# Antibody mutations at the interface with an Ectothiorhodospiraceae cyclase/dehydrase

The antibody Fv covered a surface of the Ectothiorhodospiraceae cyclase/dehydrase formed mainly by two stretches of the chain. One, toward the N-terminus, ran from a short charged helix through a hydrophobic loop into a strand. The other was a helix near the C-terminus, with charged and nonpolar side chains close together.

Target sequence: MPSISRSELVPYTAVEIYDLVNDVARYPEFIPWCKECEILETSEDTTRARMTFAKGGMEKSFVTANRHQRGKMIDIRLVEGPFQRLEGYWRFRDLGESASKVTLDMEFEFSNRIVAYAFGKVFTQVANTLVDSFARRAREVYGERDVL

Starting Fv: VH: QVQLTESGPGLVAPSQSLSITCTVSGFSLTDYAVHWVRQPPGKGLEWLVVIGYFDGTRYNSALKSRLSISKDNSKSQVFLKMNSLQTDDTAMYYCARASPMDYWGQGTTLTVSS VL: DIELTQSPATLSVTPGDSVSLSCRASQSIGNKLHWYQQKSHESPRLLIKYASMSESGIPSRFSGSGSGTDFTLSINSVETEDFGMYFCQQDFGTTLTFGGGTKLEIK

The predicted pose of the binder on its target:
């Protein structure tokens, strides 16, 4: 079962990075191959969204149901899509007043080998670069900052 | 020196289509999202659409059926198309970079008149 | 869509006065509110992002405050170049929306 575990130290607070990660509707602006994101349902602590990824002639969508606590965590679960299983867990921890540690743990299994061949390379590449994508987005949104 | 410059037809008849181009310099379209925003004469601002680094899009829900956006990264150009124009589409049309929108073009005027 | 209501519609002041401009959102938007200035015959200019963060190159007399539904742009000691329109804009909803604007004019 493919798995990803990535951590970065960033010169932005846990809430600042959390707010970018939880704002899934903006993903088409900066996430590789994210064509669309549709919010299906949202509350203070839950978000259900459909994401569509497209590269070349490939286009695939999936729906996740996320549970989240601002500045602390986002738990990602699959509702439907080309996966047997998709689970993710973001953690955000402040390091003093101006920096944080951002961690993504993700486990996934595609529905079959045909899906793994057609979509797996795109999805795996996106998943492996997510933490870097949000660090770069933070620089665009909040401005460049020095560590300490 | 970040610059955005809009160009368009100026005057269009009702029911026709608008095509306007935003030409950018000083940054790459692979690094920044670009928005379109319009402003009717003497009125406020209305956001239309954004296109992201990797061609992802998000549209104003009220206008989505009439809008399409695309870009050519190698030419540093963003293209906006709007169909079924009416007189209340008369406005200044701006393109702007990033979120929040930190650089704006000078705008191009569209008049929709029979 | 999230509606932003700006007040007052017009604010007449003498240079040197300090003023506050109000923006109210129809639902909580956290800190996802931005302020723009638009002078006559010019494009909008970003002043304040995320309620209270000054954009680079903006004079220190401009400041923003608030969160949730109520937001304020403050201008300490208005200068003659500050006259014009001021717009708030929310970046929380799927559709971005602007307030109707406040005109700052000379008394």
């Amino acid at each position: 079962m493919p798995s990803i575990s990535r951590s970065e130290l960033v010169p932005y607070t846990a809430v600042e990075i959390y707010d970018l990660v939880n704002d899934v509707a903006r993903y088409p602006e900066f996430i590789p191959w994210c064509k669309e994101c549709e919010i299906l349902e949202t509350s203070e602590d839950t978000t259900r969204a459909r994401m569509t990824f497209a590269k070349g002639g490939m286009e695939k969508s999936f729906v996740t149901a996320n549970r989240h606590q601002r500045g602390k965590m986002i738990d990602i679960r699959l509702v439907e899509g080309p996966f047997q299983r998709l689970e993710g867990y973001w953690r955000f921890r402040d390091l003093g007043e101006s920096a944080s540690k951002v961690t993504l743990d993700m486990e996934f299994e595609f529905s079959n080998r045909i899906v793994a061949y057609a979509f797996g390379k795109v999805f795996t590449q996106v998943a492996n670069t997510l933490v870097d994508s949000f660090a770069r987005r933070a620089r665009e949104v909040y401005g460049e900052r020095d560590v300490l | 020196q970040v610059q955005l410059t809009e160009s368009g037809p100026g005057l269009v008849a009702p029911s026709q289509s608008l095509s306007i181009t935003c030409t950018v310099s000083g940054f790459s379209l692979t690094d920044y999202a670009v928005h379109w925003v319009r402003q009717p004469p003497g009125k406020g601002l209305e956001w239309l659409v954004v296109i992201g680094y990797f061609d992802g899009t998000r549209y104003n829900s009220a206008l989505k059926s009439r809008l399409s956006i695309s870009k050519d990264n190698s030419k540093s150009q963003v293209f906006l198309k709007m169909n079924s124009l009416q007189t209340d589409d008369t406005a200044m049309y701006y393109c702007a970079r990033a979120s929040p929108m930190d650089y704006w073009g000078q705008g191009t005027t569209l008049t929709v008149s029979s | 869509d999230i509606e932003l209501t700006q007040s007052p519609a017009t604010l007449s002041v003498t240079p040197g006065d300090s003023v506050s401009l109000s923006c109210r959102a129809s639902q909580s938007i956290g800190n996802k509110l931005h302020w723009y200035q638009q002078k006559s015959h010019e494009s909008p200019r970003l002043l304040i992002k995320y309620a209270s963060m000054s954009e680079s190159g903006i004079p220190s007399r401009f400041s923003g405050s608030g969160s949730g539904t109520d937001f304020t742009l403050s201008i300490n000691s208005v200068e003659t170049e500050d006259f014009g329109m001021y717009f708030c804009q929310q970046d929380f909803g799927t559709t971005l929306t602007f307030g109707g604007g406040t005109k700052l004019e000379i008394k």

All structures and binding outcomes here were predicted by computation, and none was tested experimentally. Binder residues carry H: for the heavy chain or L: for the light chain, and residues without a prefix belong to the target. Numbering is sequential along each chain. Each mutant was made from and compared with the parent, the best design at that point.

In the starting model, the heavy chain gathered around Glu29 and Glu140, while the light chain reached Asp23, Arg26, Val141 and Tyr142.

## H:T30W + H:Y53F + H:R58H + H:S99N

Relative to the parent, H:T30W + H:Y53F + H:R58H + H:S99N made the Fv a far poorer predicted binder. In the parent, H:Thr30 had grazed Arg136, H:Tyr53 had hydrogen-bonded to Glu140, and Glu29 had received a salt bridge from H:Arg58 and a hydrogen bond from H:Ser99. The mutant could not be placed reliably on the target. Changing the partners of both glutamates may have been too disruptive, but no single mutation could be blamed. None was kept.

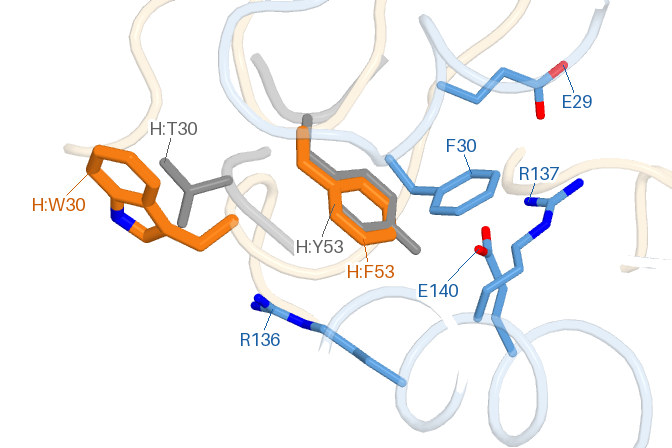
H:Y53F and H:T30W near Glu29, Phe30, Arg136 and Glu140, with old side chains gray, new ones orange and target residues blue. These views use one predicted model apiece and draw its polar contacts as dashes; only those that persist from model to model count as bonds in the text.

## H:G56E

H:G56E, applied to the starting Fv, was predicted to yield a much looser binder. H:Gly56 in CDR-H2 had lain just within reach of Pro28, Cys34 and Lys35. The glutamate gave no dependable complex, leaving it unclear whether bulk, charge or reduced backbone freedom mattered. The parent stood.

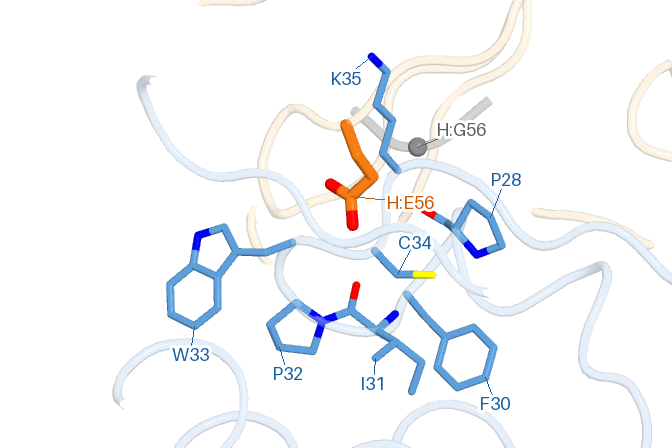
H:G56E beside the target segment from Pro28 to Lys35.

## H:R58T

The H:R58T mutant was computed to bind far more strongly than the parent. H:Arg58 in CDR-H2 had formed a salt bridge with Glu29, but had also pressed against the positively charged Arg26. The small, neutral threonine only brushed Ala25, Arg26 and Pro28. Arg26 lost its salt bridge with L:Asp91 and gained a hydrogen bond to the backbone of L:Thr94. Relief of repulsion and crowding between the arginines probably outweighed the lost ion pairs. This mutant became the parent.

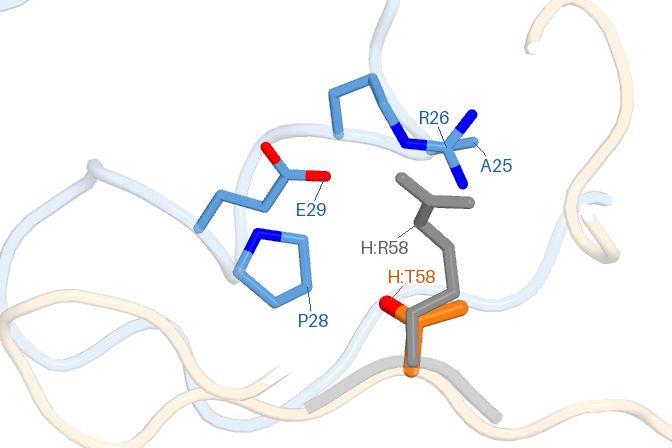
H:R58T with Ala25, Arg26, Pro28 and Glu29.

## H:G56E

The affinity of the H:G56E mutant was estimated to be far lower than that of the new parent. Where glycine had skimmed Pro28, Cys34 and Lys35, glutamate rested against Pro28. The main-chain hydrogen bond between H:Thr57 and Lys35 disappeared, as did a salt bridge between H:Lys64 and Glu36. New packing of H:Ala98 on Glu140 and L:Phe92 on Ile39 apparently failed to compensate, and the mutation was dropped.

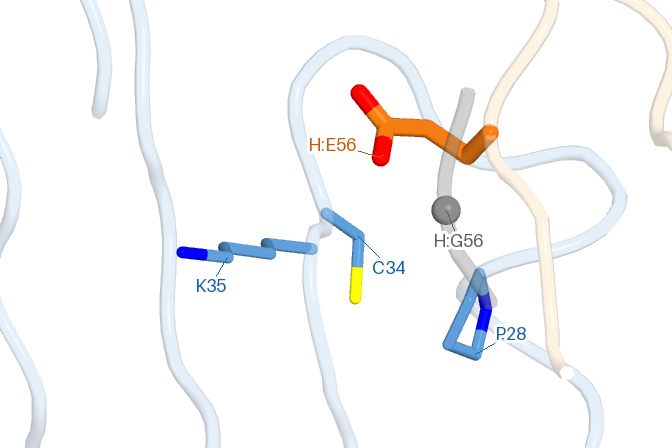
H:G56E with Pro28, Cys34 and Lys35.

## H:G52A

H:G52A made the Fv a much poorer predicted binder than the parent. H:Gly52 in CDR-H2 had lightly touched Pro28 and Glu29, and the alanine mutant had no convincing bound arrangement. The next residue, H:Tyr53, bonded backbone to backbone with Glu29, so even a methyl group may have obstructed this close approach or altered the loop's shape. Glycine stayed.

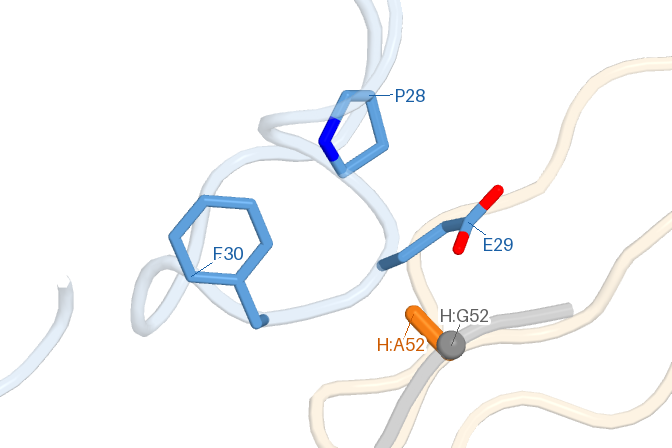
H:G52A next to Pro28, Glu29 and Phe30.

## H:V50Y

H:V50Y yielded a looser binder in the prediction. H:Val50 in CDR-H2 had packed against Glu29. Tyrosine kept that contact, reached Pro28 and hydrogen-bonded to the Ala25 backbone. Elsewhere, H:His35 bonded to Glu29, L:Thr94 bonded to the Ile39 backbone and L:Tyr50 met Tyr142, but H:Ser99 lost its hydrogen bond to Glu29. The large ring may have disturbed the fit around this glutamate by more than the added contacts repaid. It was not retained.

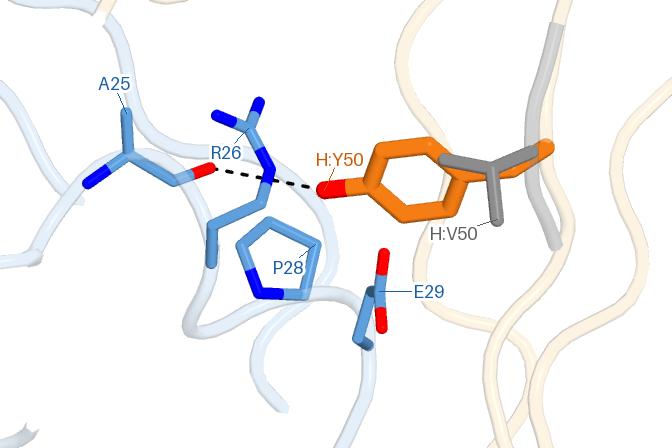
H:V50Y among Ala25, Arg26, Pro28 and Glu29.

## L:Y50F

The L:Y50F mutant was predicted to bind more strongly than the parent. L:Tyr50 in CDR-L2 had rested on Val141, whereas phenylalanine covered both Val141 and Tyr142. Removing the hydroxyl plausibly suited this nonpolar patch. The H:Thr30 backbone also gained a hydrogen bond to Arg136, H:Ala98 met Glu140 and L:Phe92 met Thr42, while H:Phe54 lost its packing against Ile31. The mutation joined H:R58T in the parent.

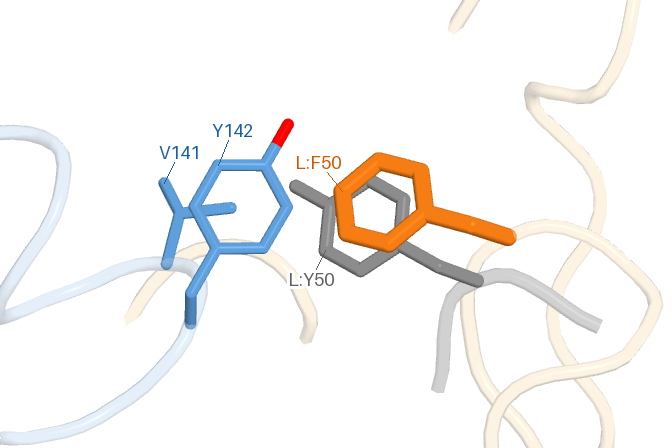
L:Y50F beside Val141 and Tyr142.

## H:G56E

With H:G56E added to this parent, the estimated affinity was far lower. Glutamate leaned on Cys34, replacing glycine's faint contacts with Pro28, Cys34 and Lys35. H:Tyr53 no longer packed against Arg136, the H:Lys64 salt bridge to Glu36 broke, and H:Ser99 lost its hydrogen bond to Glu29. Such scattered losses suggested that accommodating the side chain had shifted the wider interface. The parent was unchanged.

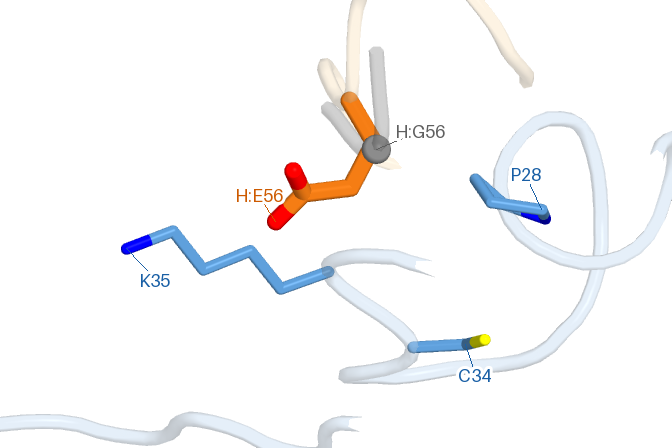
H:G56E alongside Pro28, Cys34 and Lys35.

## H:A98G

Relative to the parent, H:A98G gave an equivalent predicted binder. H:Ala98 in CDR-H3 had packed against Glu140, which glycine scarcely reached. The methyl group therefore seemed to contribute little, and the parent kept its alanine.

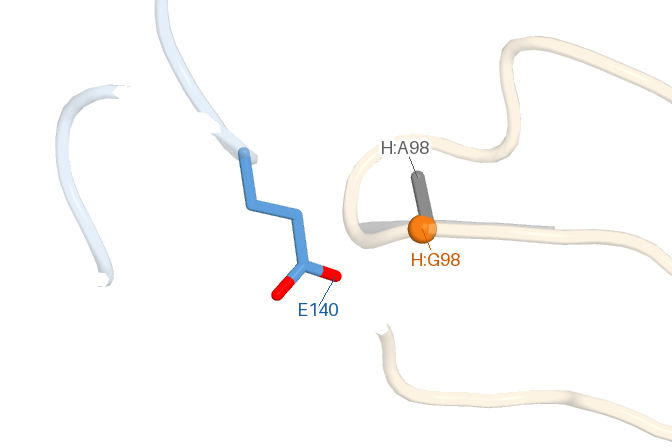
H:A98G near Glu140.

## H:A33T + H:F54Y + H:G56E + H:A98G

H:A33T + H:F54Y + H:G56E + H:A98G yielded a tighter predicted binder than the parent. In CDR-H1, H:Thr33 preserved alanine's packing against Glu29 and its backbone hydrogen bond to Glu140, and added a side-chain bond to Glu140. In CDR-H2, H:Tyr54 kept phenylalanine's contacts with Phe30 and Pro32, reached Ile31 and hydrogen-bonded to Arg136. H:Glu56 lay against Pro28, Cys34 and Lys35, which glycine had only grazed, while H:Gly98 gave up most of alanine's contact with Glu140.

Elsewhere, L:Lys32 packed against Asp23 but came near the like charge of Arg26. H:Val50 lost its packing against Glu29, and H:Lys64 its salt bridge with Glu36. The new hydroxyls, each meeting a charged partner, offered a plausible explanation, but neither was tested alone. Nor was it clear whether H:Glu56 helped or was merely tolerated in this company. All four mutations were carried forward.

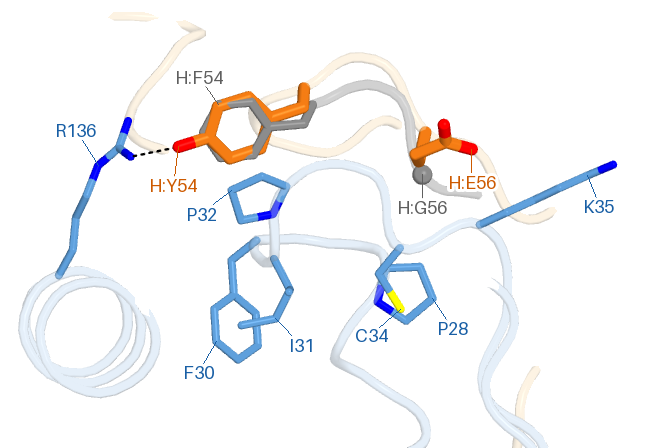
H:F54Y and H:G56E with Pro28, Phe30, Ile31, Pro32, Cys34, Lys35 and Arg136.

## H:G52H

The H:G52H mutant was computed to bind far less strongly than the new parent. Glycine had just touched Glu29, and with histidine no reliable complex emerged. As with alanine, the likely cause was a lack of room or a backbone conformation that needed glycine. The mutation was discarded.

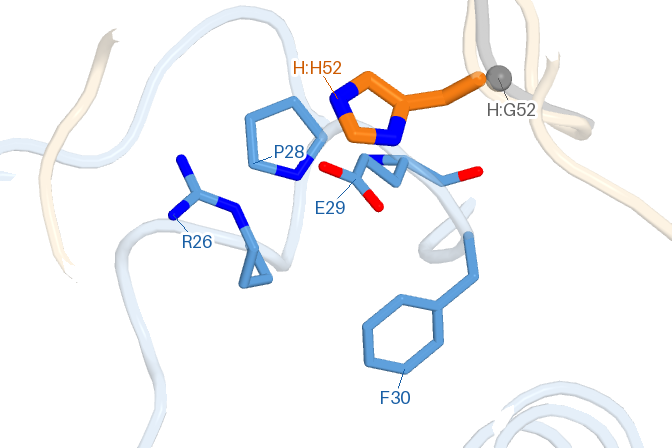
H:G52H overlaid on the parent's pose, with Arg26, Pro28, Glu29 and Phe30.

## L:K32S

The affinity of the L:K32S mutant was estimated to be much lower than the parent's. L:Lys32 in CDR-L1 had packed against Asp23 and formed a salt bridge with it, whereas serine made no consistent target contact. The L:Asp91 backbone lost its bond to Arg26, and H:Glu56 lost its packing against Cys34 and Lys35, although H:Thr33 and H:Ser99 gained contacts with Glu140. Lysine's pairing with Asp23 appeared to outweigh any repulsion from nearby Arg26, and it was retained.

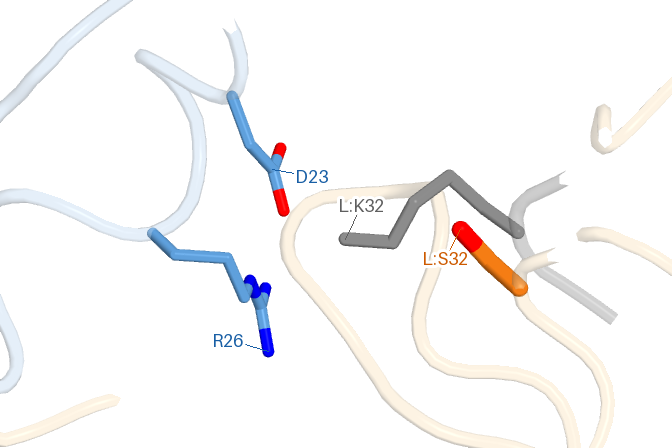
L:K32S with Asp23 and Arg26.

## H:Y53F

H:Y53F made the Fv a far poorer predicted binder than the parent. H:Tyr53 had joined both parts of the site, bonding through its backbone to Glu29, packing against Phe30, Arg136 and Glu140, and hydrogen-bonding to Glu140. The mutant was modelled in a different pose, with H:Phe53 against Asp45, Arg67, His68, Gln69 and Met73 and its backbone bonded to Gln69. Since only a hydroxyl had been removed, its bond to Glu140 probably helped anchor the original pose. Tyrosine stayed.

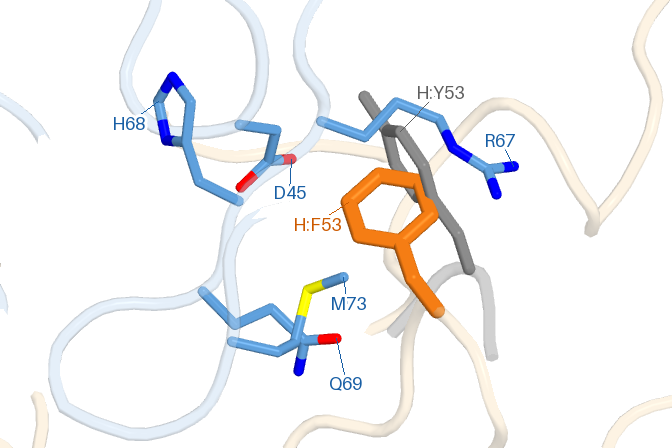
H:Y53F with Asp45, Arg67, His68, Gln69 and Met73, the parent overlaid on the mutant's pose.

## H:G52E

H:G52E, applied to the same parent, was predicted to yield a much looser binder. Glycine had sat at the edge of Glu29, and the mutant found no trustworthy placement. Repulsion between the glutamates may have contributed, but alanine and histidine had also fared badly, pointing to space or backbone geometry as the shared cause. The parent stood.

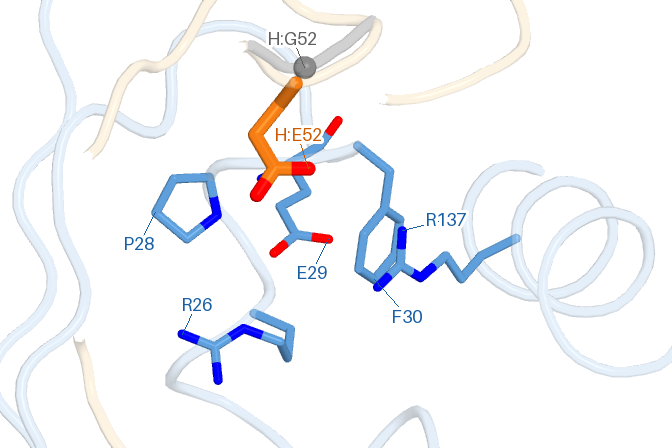
H:G52E overlaid on the parent's pose, with Arg26, Pro28, Glu29, Phe30 and Arg137.

## H:Y54W

The H:Y54W mutant was expected to bind about as strongly as the parent. Tryptophan kept tyrosine's packing against Phe30 and Pro32, gave up the Ile31 contact and the Arg136 hydrogen bond, and bonded to the Phe30 backbone instead. This hydrophobic loop seemed to accept different aromatic rings, with one polar contact perhaps replacing another. The parent kept tyrosine.

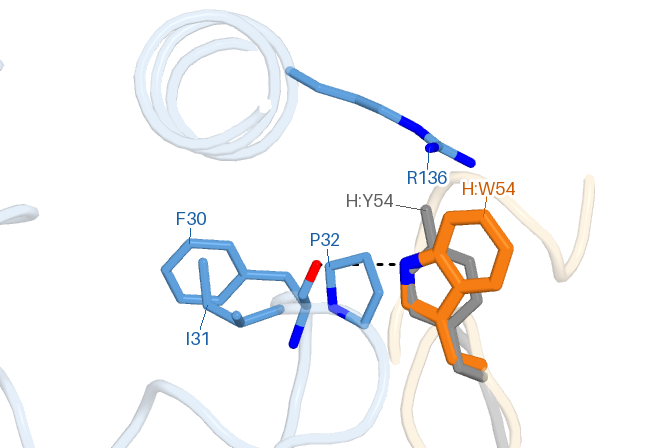
H:Y54W beside Phe30, Ile31, Pro32 and Arg136.

## H:D31T

The estimated affinity of the H:D31T mutant was close to the parent's. H:Asp31 in CDR-H1 had formed a salt bridge with Arg136, while threonine merely brushed Glu140. Arg136 also lost its bond to the H:Thr30 backbone and its packing with H:Tyr53, and H:Glu56 came away from Cys34. The contacts did not explain why this cost so little, though exposed salt bridges often contribute only weakly. The mutation was not adopted.

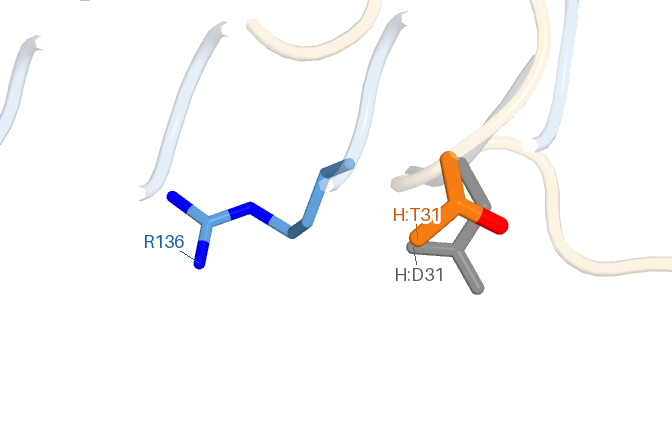
H:D31T near Arg136.

## H:V50I

Relative to the parent, H:V50I left the Fv an equivalent predicted binder. Valine had only marginal contact with Glu29 in this parent, and the longer isoleucine packed against it. H:Thr33 gained packing against Glu140, but packing was lost between H:Glu56 and Cys34 and between L:Lys32 and Asp23, along with the L:Thr94 backbone bond to Arg26. The position appeared to tolerate a modest aliphatic extension better than it had a tyrosine ring. Valine stayed.

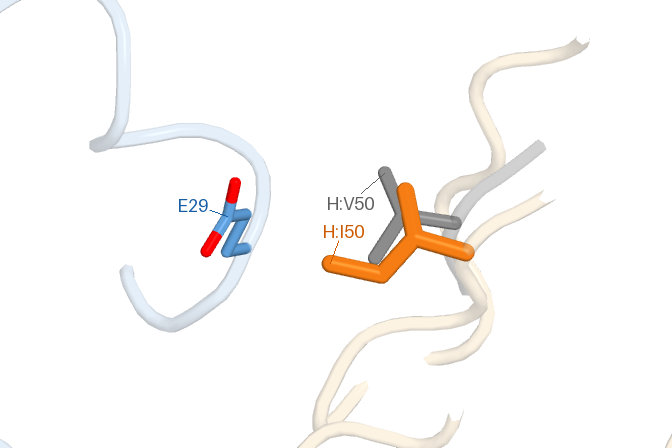
H:V50I next to Glu29.

## The resulting design

The best design carried H:A33T + H:F54Y + H:G56E + H:R58T + H:A98G + L:Y50F. It was predicted to bind far better than the starting Fv, and its interface was modelled with confidence.

Final Fv: VH: QVQLTESGPGLVAPSQSLSITCTVSGFSLTDYTVHWVRQPPGKGLEWLVVIGYYDETTYNSALKSRLSISKDNSKSQVFLKMNSLQTDDTAMYYCARGSPMDYWGQGTTLTVSS VL: DIELTQSPATLSVTPGDSVSLSCRASQSIGNKLHWYQQKSHESPRLLIKFASMSESGIPSRFSGSGSGTDFTLSINSVETEDFGMYFCQQDFGTTLTFGGGTKLEIK

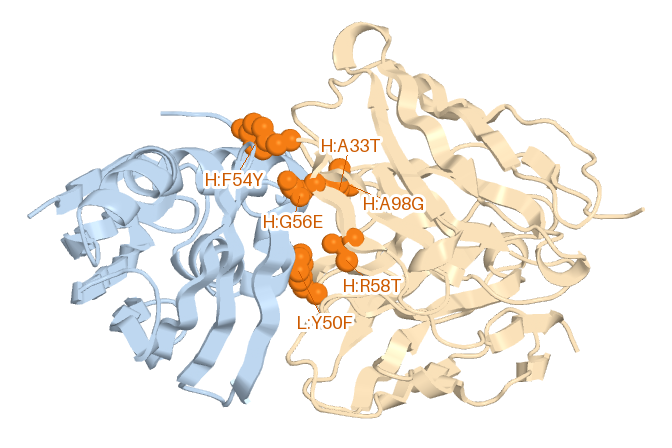
The whole final complex, with the target pale blue, the binder pale orange and side chains that differ from the start as orange spheres.

## What the target wanted from a binder

The predictions favored neutral hydrogen-bond donors around the target's central glutamates: H:Tyr53 and H:Thr33 for Glu140, and H:Ser99 for Glu29. Of these, only the H:Tyr53 hydroxyl was tested alone, and its removal was very costly. Beside it, H:Gly52 accepted none of the replacements tried.

Around Arg26, the predictions favored the small, neutral H:Thr58 over arginine, with the CDR-L3 backbone at L:Asp91, L:Gly93 and L:Thr94 supplying hydrogen bonds. A long, positive side chain was nevertheless preferred at L:Lys32, where it reached Asp23. The nonpolar patches suited aromatic rings, with L:Phe50 over Val141 and Tyr142, and tyrosine or tryptophan at H:54 over Phe30 and Pro32.

There was latitude for aspartate or threonine at H:31, valine or isoleucine at H:50, and alanine or glycine at H:98. The predictions disfavored tyrosine at H:50 despite its added contacts. They also strongly disfavored H:G56E alone, and accepted it only alongside H:A33T + H:F54Y + H:A98G.